The starting design was a 63-residue helical minibinder against an actinomycete 4'-phosphopantetheinyl transferase.

Target sequence: MVTTAHPGLFSGLLPNSVVVAESSDDEGARPLWPEEAAVIDRAVEKRRREFATVRSLARGCLGRLGVAPAPILPDADRAPRWPAGIVGSMTHCDGMRAAAVARVGSVVGIGIDAEPDQPLPDGLLDFVSVPLERGPLAALAVRRPDVSWDRLLFSAKESVFKTWFPVTRRWLDFSDCAVEFDPNRGTFLATLLVPDGDAMQTMSGRWASSSVAGRALLGTAITVS

Starting design: MSEAEKLDRKMISLLGDSPATDEAIRELYLESKTNPILKALLVELGSRDPKEVKKVVEAVEAE

Folding the sequences together gives this model.
Amino acid sequence: MVTTAHPGLFSGLLPNSVVVAESSDDEGARPLWPEEAAVIDRAVEKRRREFATVRSLARGCLGRLGVAPAPILPDADRAPRWPAGIVGSMTHCDGMRAAAVARVGSVVGIGIDAEPDQPLPDGLLDFVSVPLERGPLAALAVRRPDVSWDRLLFSAKESVFKTWFPVTRRWLDFSDCAVEFDPNRGTFLATLLVPDGDAMQTMSGRWASSSVAGRALLGTAITVS
Amino acid sequence: MSEAEKLDRKMISLLGDSPATDEAIRELYLESKTNPILKALLVELGSRDPKEVKKVVEAVEAE
Repeated sequence: MVTTAHPGLFSGLLPNSVVVAESSDDEGARPLWPEEAAVIDRAVEKRRREFATVRSLARGCLGRLGVAPAPILPDADRAPRWPAGIVGSMTHCDGMRAAAVARVGSVVGIGIDAEPDQPLPDGLLDFVSVPLERGPLAALAVRRPDVSWDRLLFSAKESVFKTWFPVTRRWLDFSDCAVEFDPNRGTFLATLLVPDGDAMQTMSGRWASSSVAGRALLGTAITVS
Repeated sequence: MSEAEKLDRKMISLLGDSPATDEAIRELYLESKTNPILKALLVELGSRDPKEVKKVVEAVEAE
């Protein structure tokens, strides 16, 4: 007898070489290492549980790559420090915790982001977007009103930064990137509007809109080869 | 650093996966009183971390 697993928000968004895990709650969270607990010791219990769950998922993914469990601490720039030869990304929002990791090789950068499928507060779209994105985004909102496209744009640019920063150690503003969505293929293309390095001038990603445990969520994912 | 760059860095810093510090929330709150974009950012941060933001705002208002 074969049981059908429920598809997750990030299901099918990342290549097979990337190990992904997600959870809709914190029930399976394992205790943090003392070093990790020290990082989050002043946060409210909700943040501590999210932090612990995401690290538990990440360590489970690393175990599937044959990597022994160890603390996952922030570096000086607050990015997560992965073991040598590993790239990864972690994300959380209400109703979602997720981690993705891979061995460096065919993948050299990963960024993932989860968001509630709800509009950004008034005024933030102008900050998050560049002018060339706004017309197409407005057209998408008319054509597919079931998706909060402003929130999805924010999510895509979070994934861009999370992919870009660990590789380059260079800051990237929201206005330094333009994103174009394909609503039918569940993809997007991010184009940097500043000089960088040849390999990251454009980044291809995938997006999903899904109901997970009764919550409408958006996910974005980027890998760079 | 331009005002736009400062806003971008603040948004990324506060809404990223790392916990926002009390000092960053305090600074956002104070600046939000005169900047509608930062007010919207505070609303978003409060949606994500309501107890943390409430605690810092109450501490600032008690001063």

All structures and changes in binding described here were computed, not measured.

On binder helix 1, Leu7, Met11, Ile12 and Leu15 covered a hydrophobic target surface that included Phe127, Phe154, Phe161, Trp171 and Phe174. The following loop ran past target Ile40, Arg47 and Arg78. Helix 3 rested against target Pro121 and Leu124, with its Glu44 and Arg48 forming salt bridges to target Arg151 and Glu115, respectively. Each mutant was made from, and compared with, the best design up to that point, termed the current lead.

## Ala4Val

In the Ala4Val mutant, predicted recognition of the target was about equal to that of the starting design. Both side chains only grazed target Phe127 from helix 1, and alanine was retained.

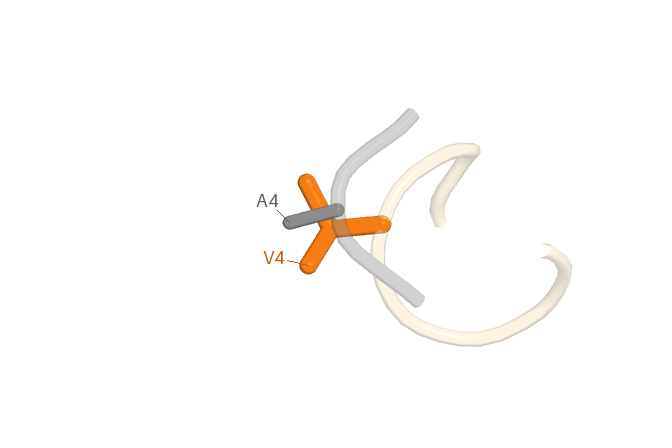
Ala4Val, with the old side chain gray and the new one orange; target residues, blue in other close-ups, are too distant to be drawn. Each close-up shows one of several predicted models, with close polar atoms joined by dashes; the text goes by what most predictions agree on, which may be fewer bonds.

## Arg48Glu

In our computational screen, Arg48Glu was predicted to weaken binding greatly. Arginine had paired with target Glu115, despite lying near target Arg151. The mutant could not be placed reliably, plausibly because charge reversal turned that pairing into repulsion.

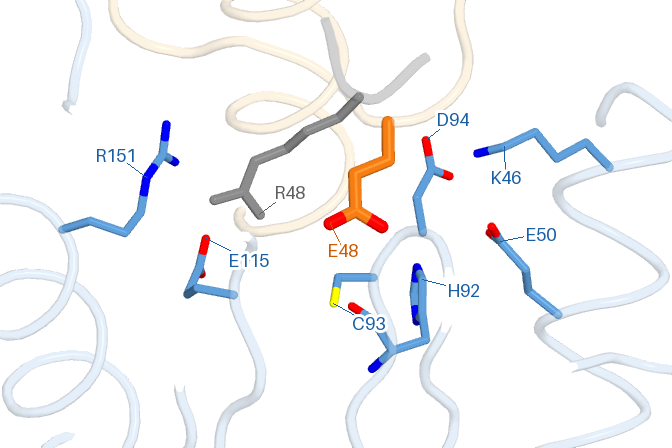
Arg48Glu laid onto the earlier pose, with target residues including Glu115 and Arg151.

## Arg48Ile

Under Arg48Ile, modelled binding was impaired, and the binder's placement was again uncertain. Isoleucine can neither pair with target Glu115 nor repel it, which may explain why it cost less than glutamate. Arg48 stayed.

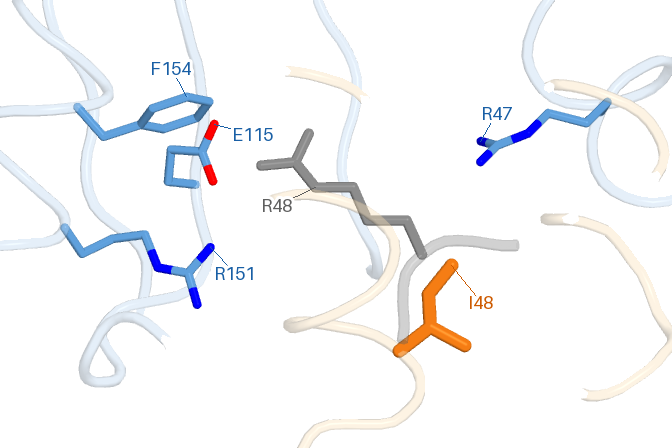
Arg48Ile with target Arg47, Glu115, Arg151 and Phe154.

## Ala20Leu

In the Ala20Leu mutant, predicted recognition improved over the current lead. Alanine, in the loop after helix 1, had only brushed target Arg47 and Arg78. Leucine lay against target Val44 and Arg47 and formed a backbone-to-backbone hydrogen bond with Val44, suggesting that the larger nonpolar side chain seated the loop better. Nearby, the binder backbone gained a hydrogen bond from Leu14 to target Arg47 and lost one from Ser18 to target Arg78. The change was carried forward.

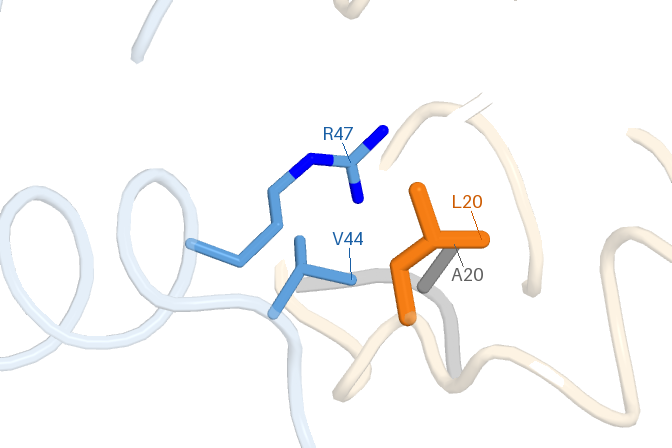
Ala20Leu with target Val44 and Arg47, the old binder laid onto the new pose.

## Leu14Pro

Leu14Pro was predicted to weaken binding severely and gave no dependable model of the complex. The leucine backbone had hydrogen-bonded to target Arg47. Proline, rigid and lacking an amide hydrogen, may have distorted this end of helix 1.

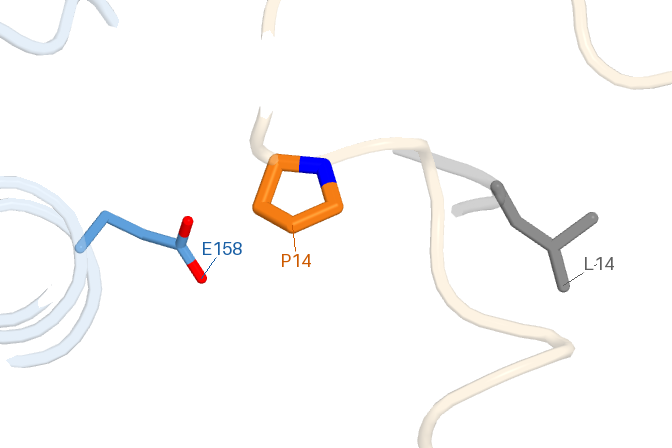
Leu14Pro laid onto the earlier pose, with target Glu158.

## Ile12Arg

Under Ile12Arg, computed binding was greatly improved. Isoleucine had contacted target Phe161 and Trp171 from helix 1. Arginine kept both contacts, reached target Phe174, and added a salt bridge to target Glu158 and a hydrogen bond to the backbone of target Leu172. Its aliphatic stem apparently suited the aromatic rings while its charged tip satisfied the acid beside them. This mutant became the current lead.

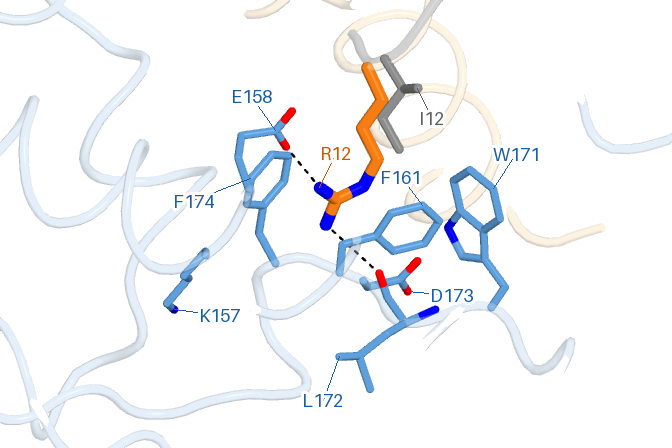
Ile12Arg with target residues including Glu158, Phe161, Trp171, Leu172 and Phe174.

## Ala40Arg

In the Ala40Arg mutant, predicted recognition was far poorer than in the current lead. Alanine on helix 3 had sat against target Leu124. No reliable bound arrangement emerged with arginine, so the contacts left the cause open.

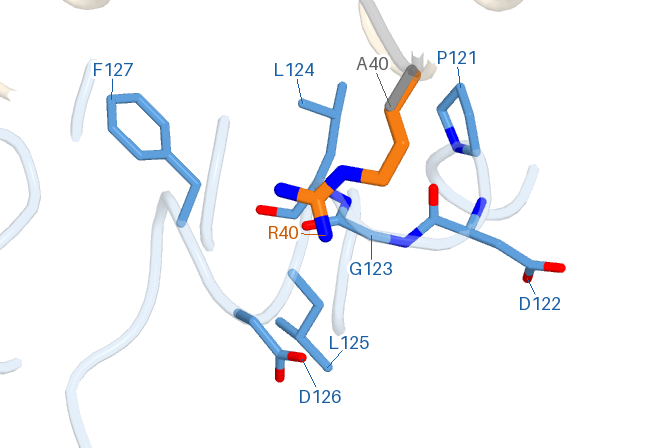
Ala40Arg laid onto the earlier pose, with target Pro121 through Phe127.

## Glu52Gln

In our screen, Glu52Gln was predicted to weaken binding. Glutamate on helix 4 had touched target Val44 and Lys46. Glutamine kept only the former, and binder Leu20 lost its own packing against Val44. A negative charge probably suited this basic stretch of the target better than a neutral amide.

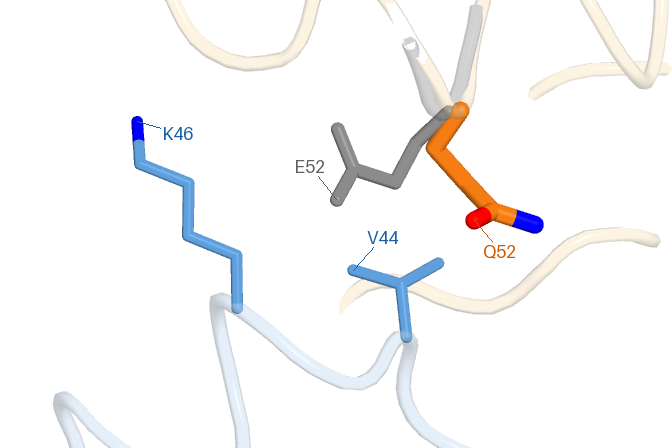
Glu52Gln with target Val44 and Lys46.

## Ser13Gln

Under Ser13Gln, modelled binding was essentially preserved. Serine on helix 1 had scarcely reached target Arg78, whereas the longer glutamine lay against it. The extra contact brought no evident benefit, and serine was kept.

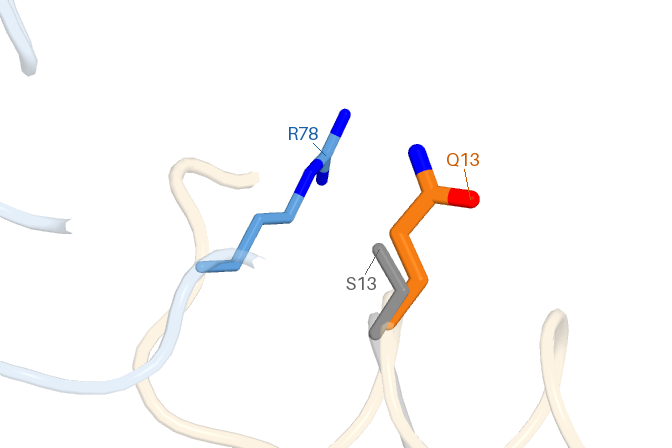
Ser13Gln with target Arg78.

## Glu44Asp

In the Glu44Asp mutant, computed recognition was poorer than in the current lead. Aspartate on helix 3 retained the contact with target Pro121 and the salt bridge to target Arg151, and avoided the like charge of target Glu115. The contacts did not explain the loss, although the shorter side chain may have paired less comfortably.

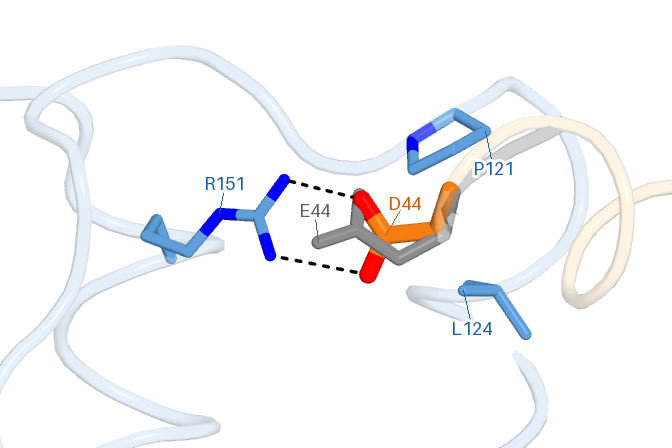
Glu44Asp with target Pro121, Leu124 and Arg151.

## Arg12Asp

Arg12Asp was predicted to weaken binding sharply. The salt bridge to target Glu158 gave way to two neighbouring negative charges, and contacts with target Phe161, Leu172 and Phe174 disappeared, leaving only Trp171. Binder Met11 also lost target Val128 and Phe154. Aspartate seemed to offer neither isoleucine's nonpolar surface nor arginine's complementary charge.

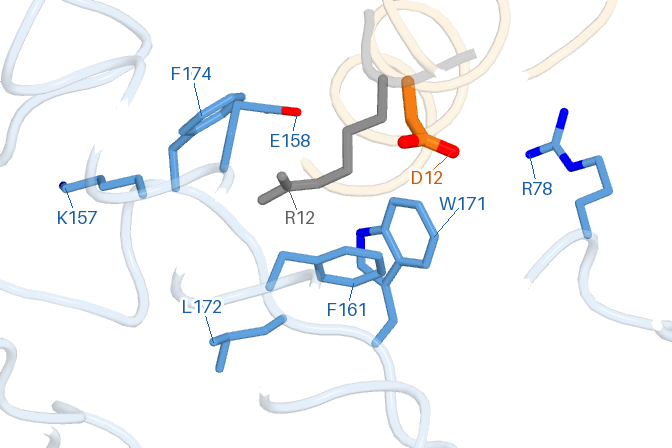
Arg12Asp with target residues including Glu158, Phe161, Trp171 and Phe174.

## Ala40Glu

Under Ala40Glu, predicted binding was about the same. Glutamate kept alanine's contact with target Leu124 and added target Pro121 and Gly123, but binder Ile37 lost target Phe127 and binder Asp17 lost a salt bridge to target Arg55. This tolerance suggested that arginine had suffered from its charge or particular length, since the site accepted some growth. Alanine remained.

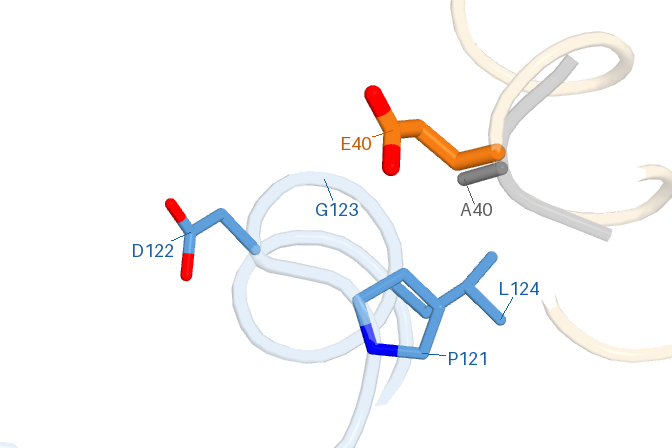
Ala40Glu with target Pro121, Asp122, Gly123 and Leu124.

## Asp49Tyr

In the Asp49Tyr mutant, modelled recognition improved over the current lead. Aspartate, in the loop after helix 3, had formed salt bridges with target Lys46 and Arg47. Tyrosine instead rested against target Lys46 and Glu50 and hydrogen-bonded to Arg47 and Glu50. The backbones of binder Gly16 and Ser18 also gained hydrogen bonds to target Arg47, although binder Arg12 lost its bond to target Leu172. A ring with a polar tip apparently served this mixed-charge patch better than an acid. The change was kept.

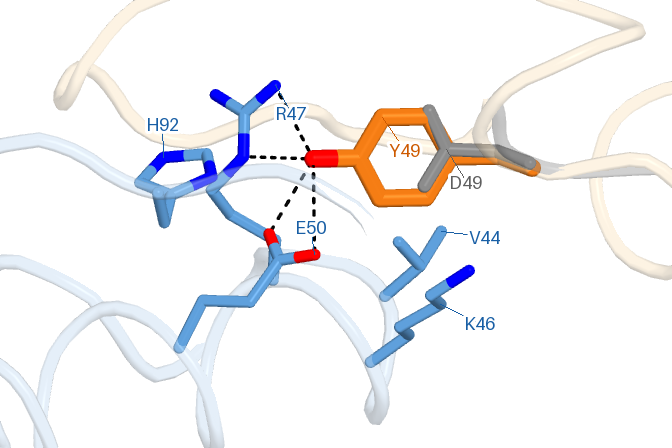
Asp49Tyr with target Val44, Lys46, Arg47, Glu50 and His92.

## Glu52Lys

In our screen, Glu52Lys was predicted to weaken binding greatly. Glutamate had contacted target Val44, and the mutant could not be positioned with confidence. Repulsion from target Lys46 would fit the order at this position, with the acid ahead of the amide and the base last.

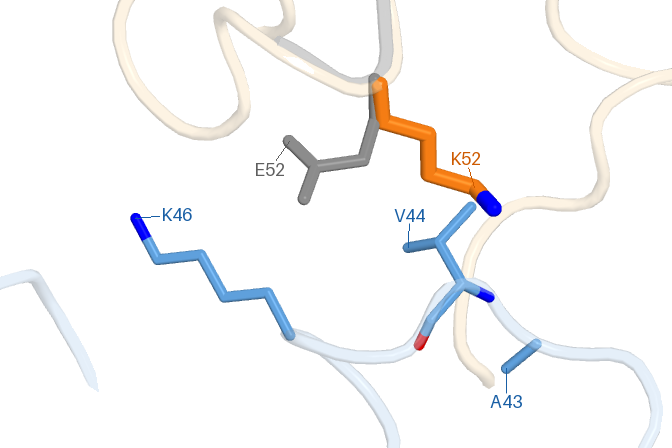
Glu52Lys laid onto the earlier pose, with target Ala43, Val44 and Lys46.

## Leu7Ile

Under Leu7Ile, computed binding was largely unchanged. Both isomers met target Phe127 from helix 1, suggesting that this hydrophobic contact was insensitive to branching. Leucine was retained.

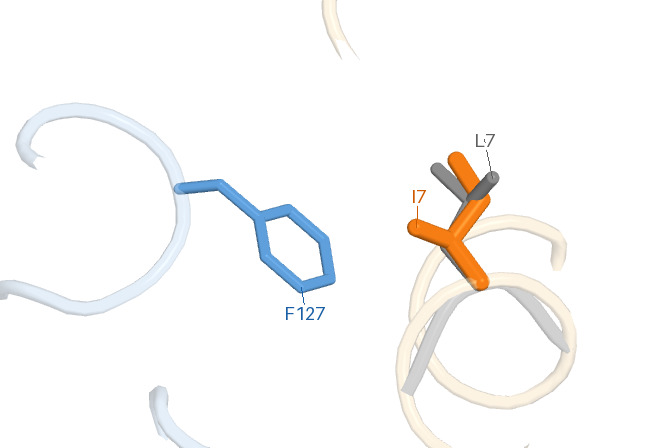
Leu7Ile with target Phe127.

## Arg9Ile

In the Arg9Ile mutant, predicted recognition roughly equalled that of the current lead. Either helix 1 side chain lay against target Trp171, so charge seemed unnecessary here. Binder Arg12 regained its hydrogen bond to target Leu172, while binder Glu5 lost contact with target Trp171. The change was not adopted.

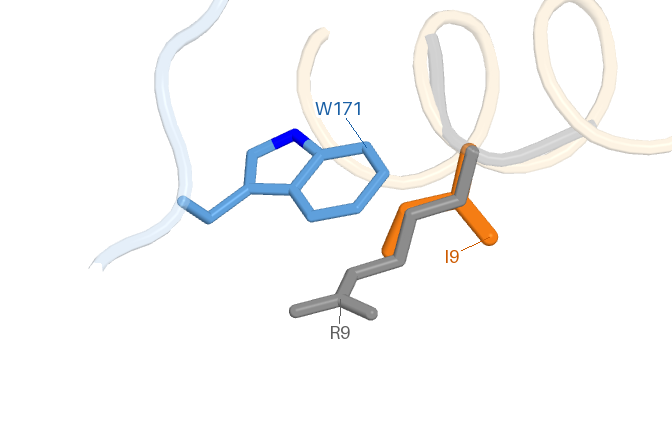
Arg9Ile with target Trp171.

## Tyr49Arg

Tyr49Arg was predicted to weaken binding severely. Tyrosine had engaged target Lys46, Arg47 and Glu50, whereas arginine yielded no trustworthy placement. Unlike aspartate or tyrosine, it would bring a positive charge beside the two basic residues, a likely source of repulsion.

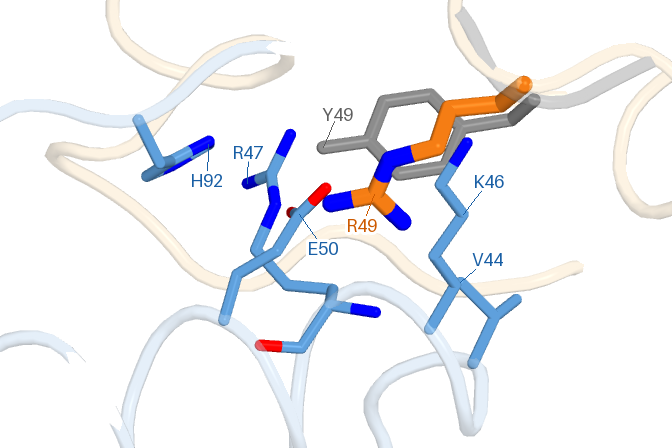
Tyr49Arg laid onto the earlier pose, with target residues including Lys46, Arg47 and Glu50.

## The final design and the target's preferences

The best design combined Ile12Arg, Ala20Leu and Asp49Tyr. It was predicted to bind far better than the starting design, and its interface was modelled with confidence.

Final design: MSEAEKLDRKMRSLLGDSPLTDEAIRELYLESKTNPILKALLVELGSRYPKEVKKVVEAVEAE

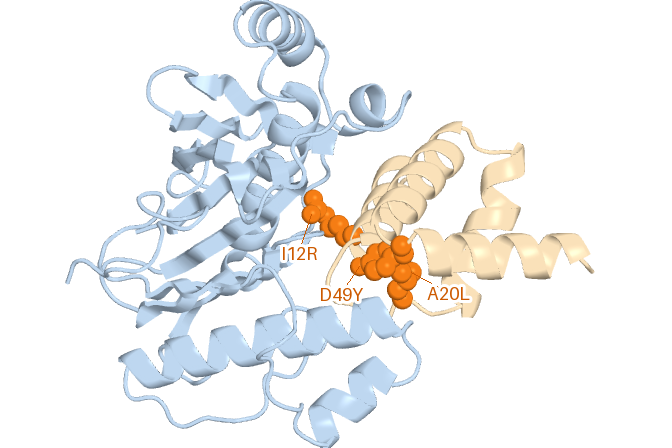
The final complex, with the target pale blue, the binder pale orange and the side chains that differ from the start as orange spheres.

The predictions favored a binder that covered the target's aromatic surface with nonpolar side chains such as Leu7 and Met11 and placed a long, positive residue at position 12 to reach target Glu158. In the binder's loops, they favored leucine at 20 against target Val44 and a hydrogen-bonding aromatic at 49 beside target Lys46, Arg47 and Glu50. They also favored keeping binder Arg48 opposite target Glu115, Glu44 rather than a shorter acid opposite target Arg151, and Glu52 near target Lys46.

Binder positions 4, 7, 9 and 13 tolerated the changes tried without predicted gain. The predictions argued against acids at 12 or 48, positive residues at 40, 49 or 52, loss of charge at 48 or 52, and proline at 14.